# A nanobody at the surface of FlhE

The starting design was a 121-residue nanobody modelled against FlhE, a flagellar protein from Pseudomonadaceae. Every structure and binding effect described here was computed, not measured.

Target sequence: MPGRERASVPLQPPDLARERRLAEVRWRFSLAPSAQVRAWLCHPQRCIELPHNWGRSDALTGLDAGQPLWFRFRLAPRAEPQPVGAIELIVEYR

Starting nanobody: QVQLQESGGGLVQPGGSLRLSCAASGRISSIEGASWFRQAPGKEREFVAVALFSSGSTFYADSVQGRFTVSRDDAKNTVYLQMNSLKPEDTAVYYCAIYSDLNEDPADYYWGQGTQVTVSA

In silico complex, binder last:
Amino acid sequence: MPGRERASVPLQPPDLARERRLAEVRWRFSLAPSAQVRAWLCHPQRCIELPHNWGRSDALTGLDAGQPLWFRFRLAPRAEPQPVGAIELIVEYR
Amino acid sequence: QVQLQESGGGLVQPGGSLRLSCAASGRISSIEGASWFRQAPGKEREFVAVALFSSGSTFYADSVQGRFTVSRDDAKNTVYLQMNSLKPEDTAVYYCAIYSDLNEDPADYYWGQGTQVTVSA
């Protein structure tokens, strides 16, 4: 059924990210308190699972920063559709 | 397990065209997206293109923008890279990666073995 998994619109990297590498990423998104959603942040080479609706990770360090990033969300099998809002991503470069 | 086989590489003259294929076999329900990378001898692996088929979004490296196109044939579980107006600097081994849909953990990308493209006069 549509809505069991959803990808965010890919975040186009700024021109300043060209020829740079990712360092730390920080994310935030809004969920209902009882939401049963798994989330990932994806790069063309790798996705990483996001254990919380906000946080930071250096697990993408070294990947090409000039490539897009996007979120994926997957609802638990019996969960009702849940809105995901206020998606924010802060990317550090090196 | 999912296995990928790239094919369609070869020797071509500058200005020519090639169509690379990336065929997926095994337990895969659909192709959500795919990326292409290439590696020339003595160089690091370089990003070429990515397509997210469900959203219709594509991104291309500046060096290939307007010349290369990513597409898929879902019935064949195959992704393509159409390469037009080829240049000697496109010479490399080309690799694909495929992002599976709902039946696989999105963190697990699958990679192929590569196919050689040589562009020389």

Numbering is sequential along each chain, with no antibody scheme. The nanobody's CDR2 lay against target P10, Q12, P68 and W70, while CDR3 reached target W40, the H43–C47 stretch, R72 and R74. Framework F37 and F47 rested on target P44, and framework E44 and D62 formed salt bridges with target R21 and R18.

Each step mutated the best nanobody so far, called the parent, and was compared with it.

## The CDR2 and CDR3 surfaces

Step 1 changed S to A at position 54 and E to D at position 104. S54 had no stable contact, and E104 had a backbone hydrogen bond with target R74. Predicted affinity was essentially unchanged, so the parent stayed. A54 found no partner either, and D104 only grazed target R38 and R74.

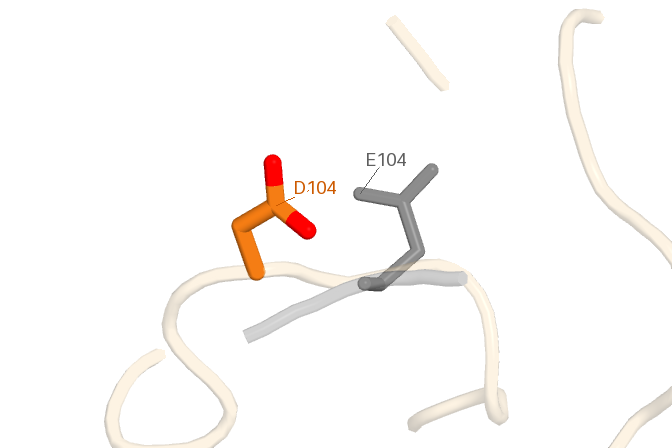
E to D at position 104, with the old side chain gray and the new one orange; target residues, blue in these close-ups, are too distant to appear. The close-ups each come from a single predicted structure, whose polar contacts are dashed; the description keeps to bonds found in a majority of the models.

Step 2 made F to V at position 59 and Y to I at position 99. F59 had rested on target Q12 and P68, while Y99 touched target W70 and hydrogen-bonded to the P44 backbone. The modelled interaction held level, and neither mutation was kept. V59 added target P10, and I99 retained only W70, so the effects may have offset each other.

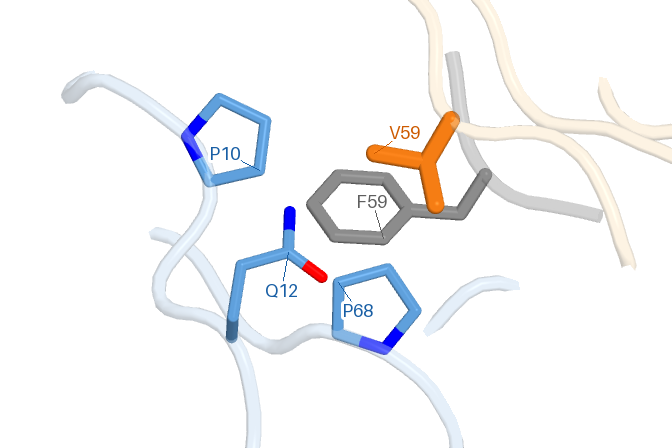
F to V at position 59, with target P10, Q12 and P68.

Step 3 paired V to I at position 50, which touched target P44, P68 and W70, with F to A at position 59. There was no clear predicted gain or loss, and the parent remained. I50 touched only target W70 and A59 only P10, but binder F47 picked up target P68 and binder L52 reached A7, perhaps compensating.

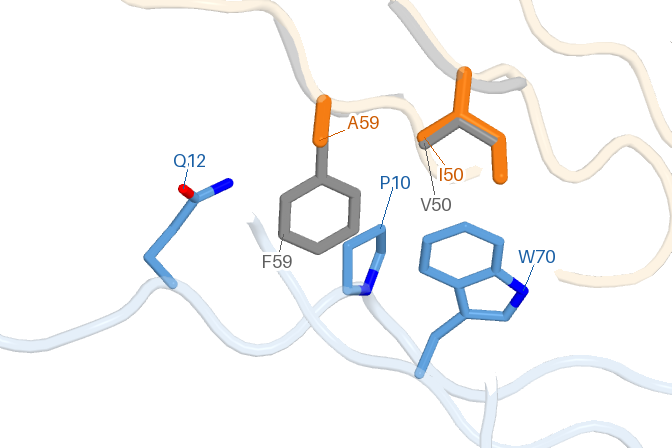
V to I at position 50 and F to A at position 59, with target P10, Q12 and W70.

## Around target W70 and R72

Step 4 introduced G to E at position 33, L to I at position 52 and A to G at position 107. G33 had no lasting contact, L52 lay on target P10 and W70, and A107 on target C47. The trio was predicted to boost binding and became the parent. E33 packed against and hydrogen-bonded to target W70 and formed a salt bridge with R72. I52 kept the leucine's partners, and G107 only brushed target W40 and C47. An acid beside an arginine is a plausible source of the gain, though the mutations were not separated.

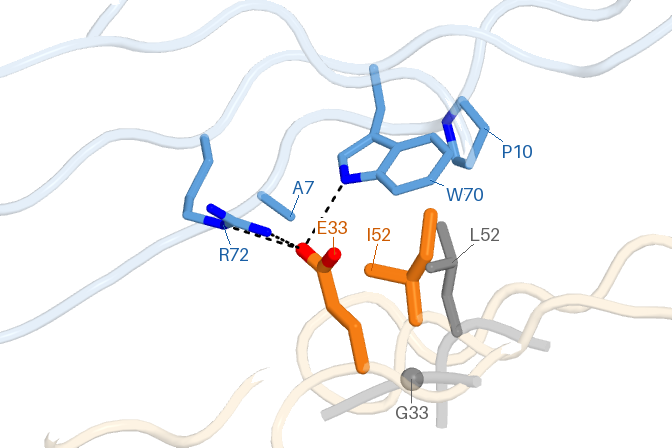
G to E at position 33 and L to I at position 52, with target A7, P10, W70 and R72.

Step 5 tried F to I at position 59, over target Q12 and P68, and N to L at position 103, which had a backbone hydrogen bond with target R74. Predicted affinity decreased, and both were dropped. I59 kept its partners and added target P10, but L103 lost the bond, as binder Y109 lost its own to target H43. The missing polar contacts may have been the cost.

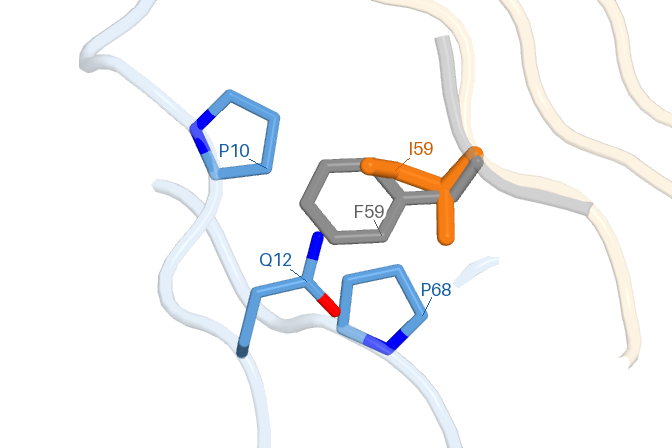
F to I at position 59, with target P10, Q12 and P68.

Step 6 changed E to N at position 32 and Y to P at position 109. E32 lacked a steady partner, while Y109 hydrogen-bonded to the target H43 backbone and covered Q45, R46 and C47. The modelled interaction got stronger, and both were carried forward. N32 hydrogen-bonded to target E5 and touched R72, and P109 touched only Q45. Binder Y99 traded target E5 and R72 for P44 and the H43 backbone, suggesting that the smaller proline made room for it.

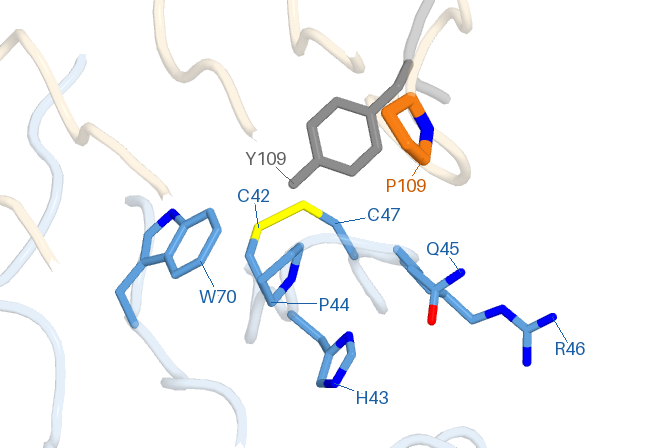
Y to P at position 109, with target C42 through C47 and W70.

Step 7 made E to G at position 33, which engaged target W70 and R72, and S to G at position 35, which grazed target P44. The pair was predicted to impair binding and was discarded. Neither glycine held a contact, and binder Y99 lost its bonds to the target H43 and R46 backbone. This fitted a useful role for E33, although the serine may also have mattered.

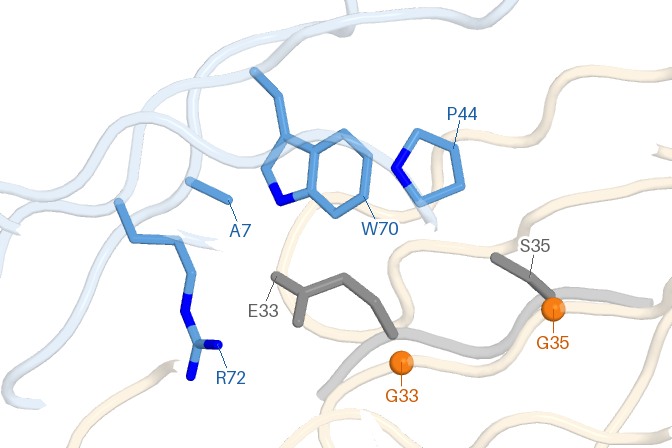
E to G at position 33 and S to G at position 35, with target A7, P44, W70 and R72.

## CDR2 and the target's N-terminal stretch

Step 8 combined V to E at position 50, S to Q at position 57 and G to V at position 107. V50 had sat on target P44, P68 and W70, S57 on target P10, and G107 shared a backbone-to-backbone hydrogen bond with target C47. The predicted loss was large, and the parent stayed. No reliable pose emerged to explain it, though burying a charge among nonpolar rings at position 50 is one possible cause.

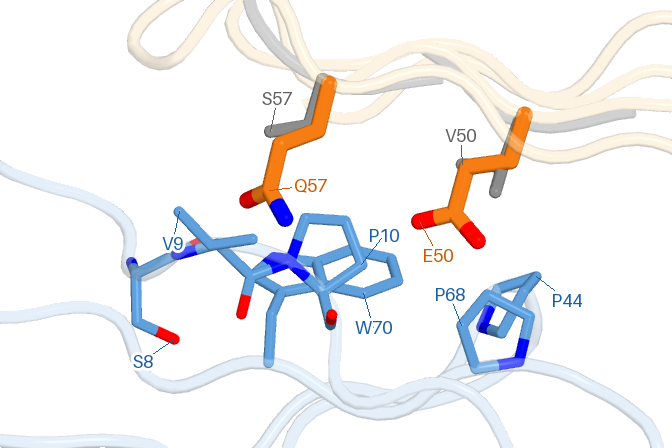
V to E at position 50 and S to Q at position 57, laid onto the parent's pose with target P10, P44, P68 and W70.

Step 9 returned to S to A at position 54, this time alone, where the serine just brushed target A7. Predicted affinity increased, making this the parent. A54 settled against target E5 and R6, binder S55 reached target A7, and binder F59 added P10. A methyl group probably suited this close approach better than a hydroxyl. The contrast with step 1 could reflect the different parent or the accompanying mutation there.

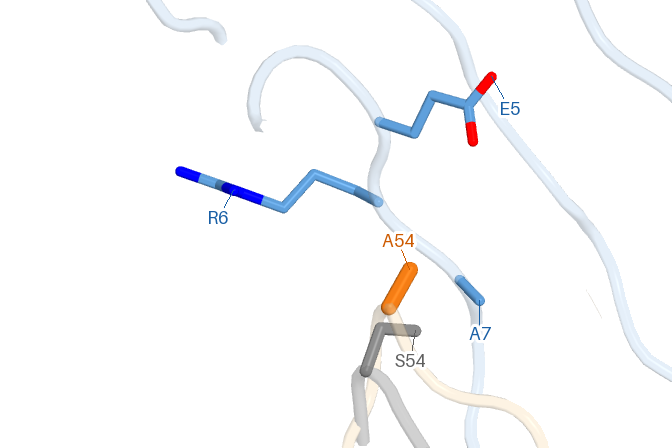
S to A at position 54, with target E5, R6 and A7.

## CDR3 along target R38 to C47

Step 10 made E to D at position 104 and P to N at position 106. E104 had salt bridges with target R38 and R74 and a backbone hydrogen bond with W40, while P106 skimmed target C47 and I48. The modelled interaction got weaker, so neither was kept. N106 gained a backbone bond with target W40, but D104 scarcely reached R38. One carbon shorter, aspartate probably could not span both arginines.

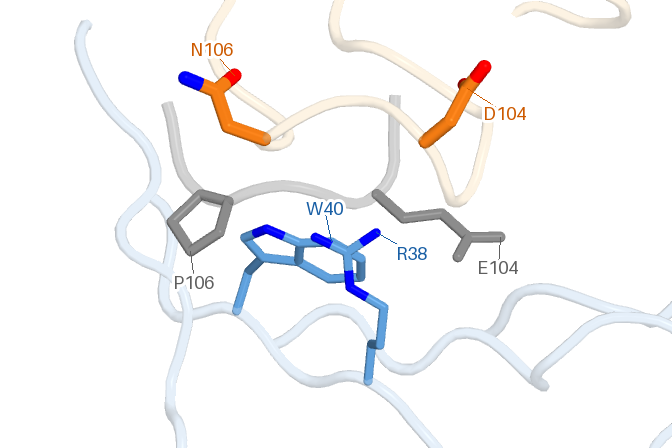
E to D at position 104 and P to N at position 106, with target R38 and W40.

Step 11 changed S to V at position 55, F to L at position 59 and Y to W at position 99. S55 touched target A7, and F59 covered target P10, Q12, P13 and P68. Y99 hydrogen-bonded along the target H43–C47 backbone and packed there and on W70. The set was predicted to diminish binding and was dropped. V55 kept target A7, L59 missed P13, and W99 packed without those hydrogen bonds, possibly for want of a hydroxyl.

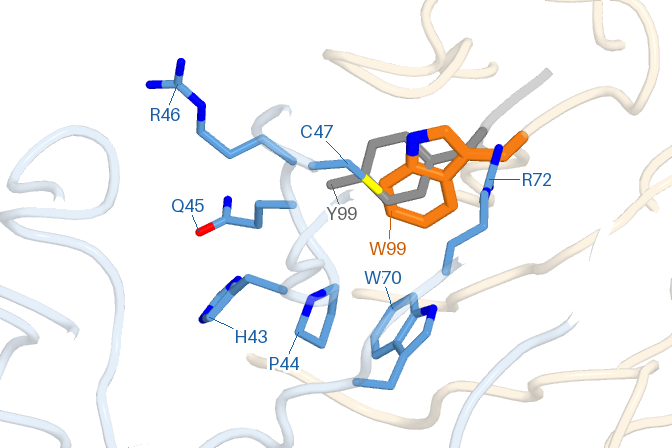
Y to W at position 99, with target H43 through C47, W70 and R72.

Step 12 introduced F to T at position 59, D to Y at position 101 and P to E at position 109. F59 had covered the patch around target P10, D101 had a backbone hydrogen bond with target R74, and P109 touched target Q45. Predicted affinity decreased sharply, leaving the parent in place. The variant had no dependable pose, so contacts could not explain why.

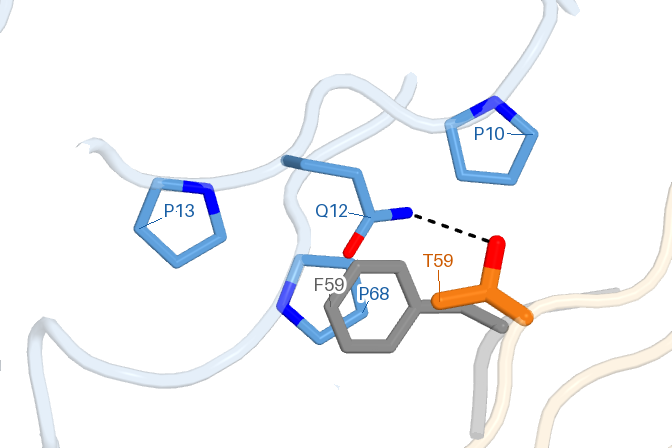
F to T at position 59, with target P10, Q12, P13 and P68.

Step 13 joined S to N at position 57, beside target P10, to F to L at position 59 and Y to W at position 99, whose original contacts were as in step 11. A large predicted loss followed, and none was retained. N57 still touched target P10, but L59 again missed P13 and W99 again lacked the backbone bonds, both likely contributors.

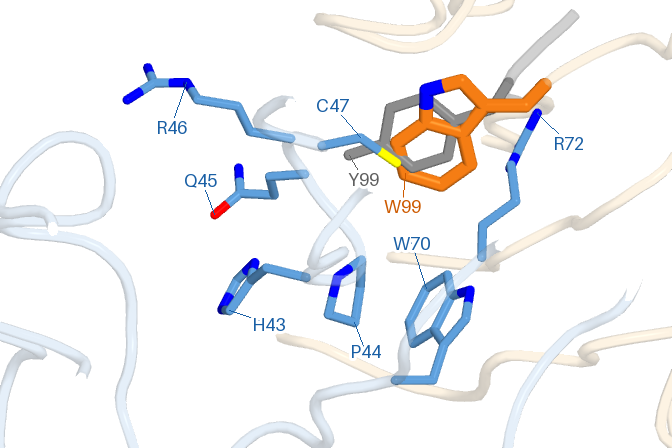
Y to W at position 99, with target H43 through C47, W70 and R72.

Step 14 made G to Q at position 107, backbone-paired with target C47, and P to D at position 109, resting on target Q45. The modelled interaction got much weaker, and the parent stayed. Neither new residue held a contact, and binder Y99 lost its bond to target H43 and turned toward E5, R72 and R74. Glycine and proline may have been shaping the loop for this edge.

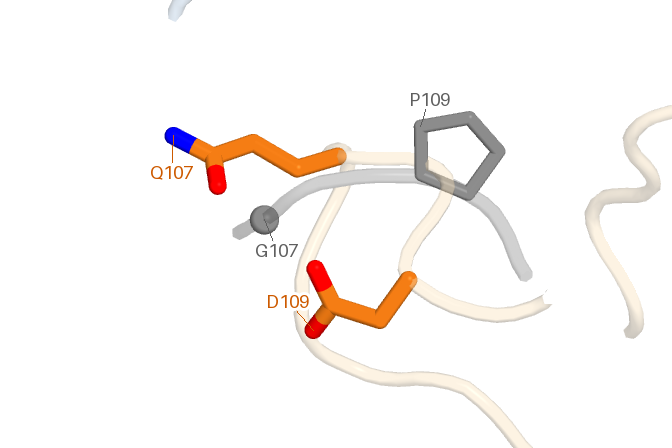
G to Q at position 107 and P to D at position 109, with no target residue near enough to draw.

## Beside target P10 and R74

Step 15 changed N to S at position 32, S to Y at position 57 and G to D at position 107. N32 by then only grazed target E5, R72 and R74, S57 touched target P10, and G107 paired with target C47. Together they were predicted to impair binding and were set aside. S32 brushed target R72, D107 preserved the backbone bond, and Y57 added target P68 and a hydrogen bond to Q12. However, binder F47 left target P44 and P68, so the new contacts may have displaced established ones.

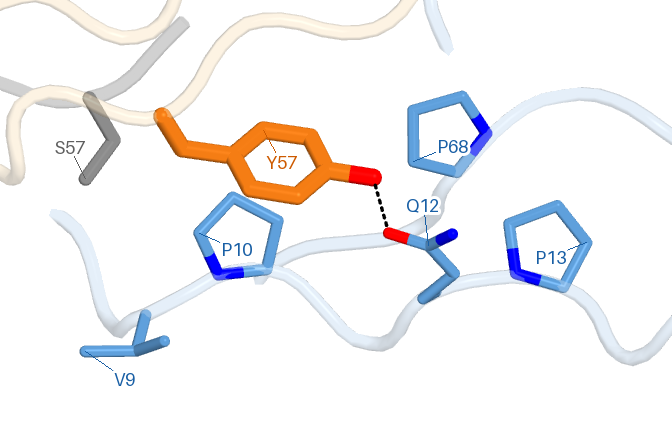
S to Y at position 57, with target V9, P10, Q12, P13 and P68.

Step 16 tested D to Y at position 101 alone, at the backbone hydrogen bond with target R74. The result was a predicted loss, so the aspartate stayed. Y101 packed on target R74 without the bond. A small acid probably suited this arginine-rich area better than a bulky, neutral ring.

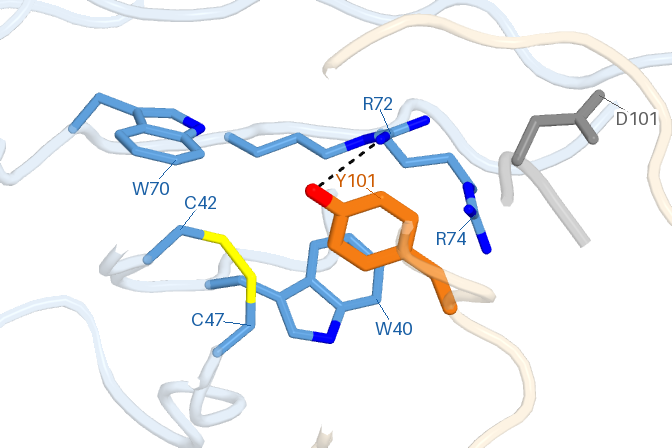
D to Y at position 101, with target W40, C47, W70, R72 and R74.

Step 17 isolated F to L at position 59, over target P10, Q12, P13 and P68. Predicted affinity decreased steeply, and the phenylalanine remained. L59 lost only target P13, which hardly explained so large an effect. Aromatic rings pack well against prolines, and this fit may have become important as the interface changed, since smaller residues were tolerated alongside other mutations in steps 2 and 3.

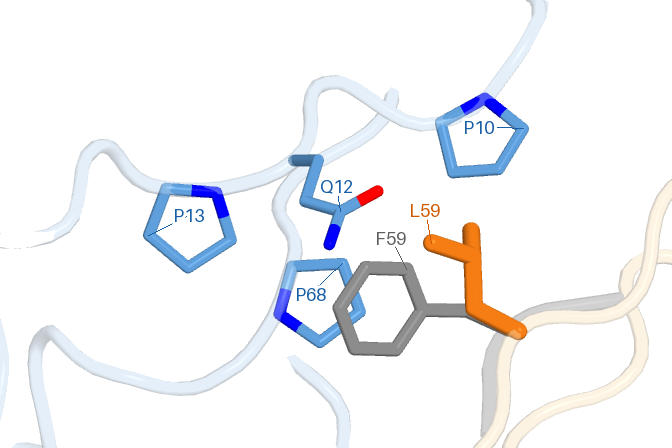
F to L at position 59, with target P10, Q12, P13 and P68.

Step 18 made only S to Q at position 57, next to target P10. It was predicted to diminish binding and was not kept. Q57 still touched target P10, but binder F47 lost target P44 and P68, and binder A54 lost R6. Similar losses accompanied tyrosine, suggesting that larger side chains here unsettle their neighbours.

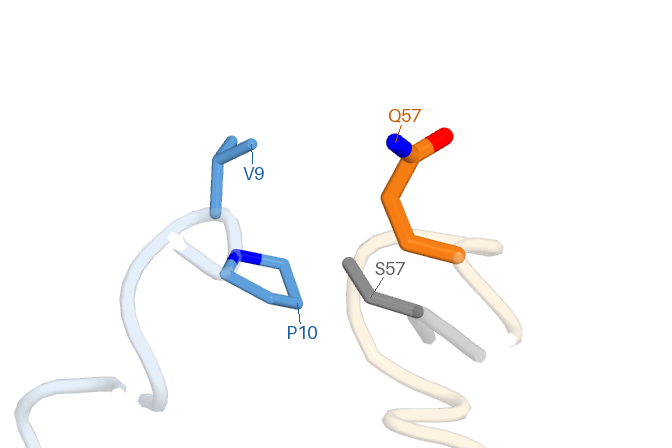
S to Q at position 57, with target V9 and P10.

Step 19 changed I to Y at position 52, which packed on target P10 and W70. The modelled interaction got far weaker, and the parent stayed. The pose shifted: Y52 touched target A7 and hydrogen-bonded to the S8 backbone, while binder E33 lost target W70. The ring was probably too large for a space that had accepted leucine and isoleucine.

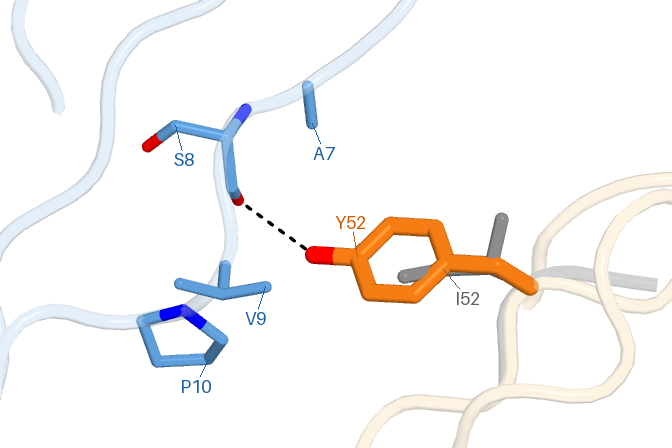
I to Y at position 52, with target A7, S8, V9 and P10.

## The nanobody and its interface

The best design came from step 9 and carried N32, E33, I52, A54, G107 and P109. Its interface was confidently modelled, and its predicted binding was far stronger than the start's.

Final nanobody: QVQLQESGGGLVQPGGSLRLSCAASGRISSINEASWFRQAPGKEREFVAVAIFASGSTFYADSVQGRFTVSRDDAKNTVYLQMNSLKPEDTAVYYCAIYSDLNEDPGDPYWGQGTQVTVSA

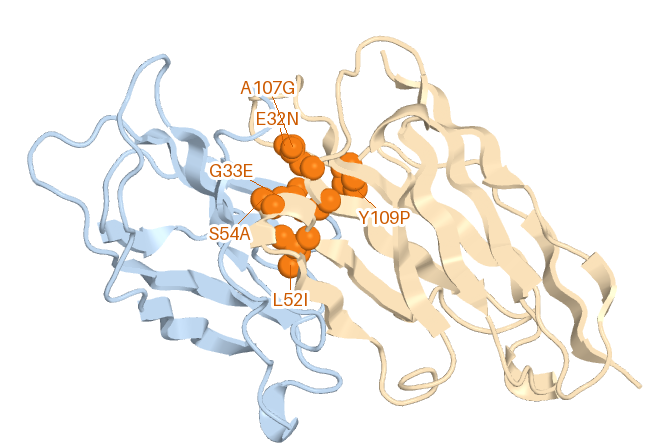
The final complex, with the target pale blue, the nanobody pale orange and the side chains that differ from the start as orange spheres.

Against this target, the predictions favor nonpolar packing on the prolines and W70, through binder F37, F47, V50, I52 and F59. They favor acids facing the target's arginines: binder E33 at R72, the long E104 between R38 and R74, and D101 near R74. Binder D62 and D108 also paired with target R18 and R46, but were never varied. Along target H43–C47, they favor the hydrogen-bonding Y99 with compact G107 and P109 nearby, and beside the target's N-terminal stretch, small A54 and S57.

Single mutations argue against tyrosine at binder positions 52 and 101, glutamine at 57 and leucine at 59. Combined mutations suggest, less firmly, avoiding a charge at 50, tryptophan at 99, a shorter acid at 104, larger side chains at 107 and acids at 109.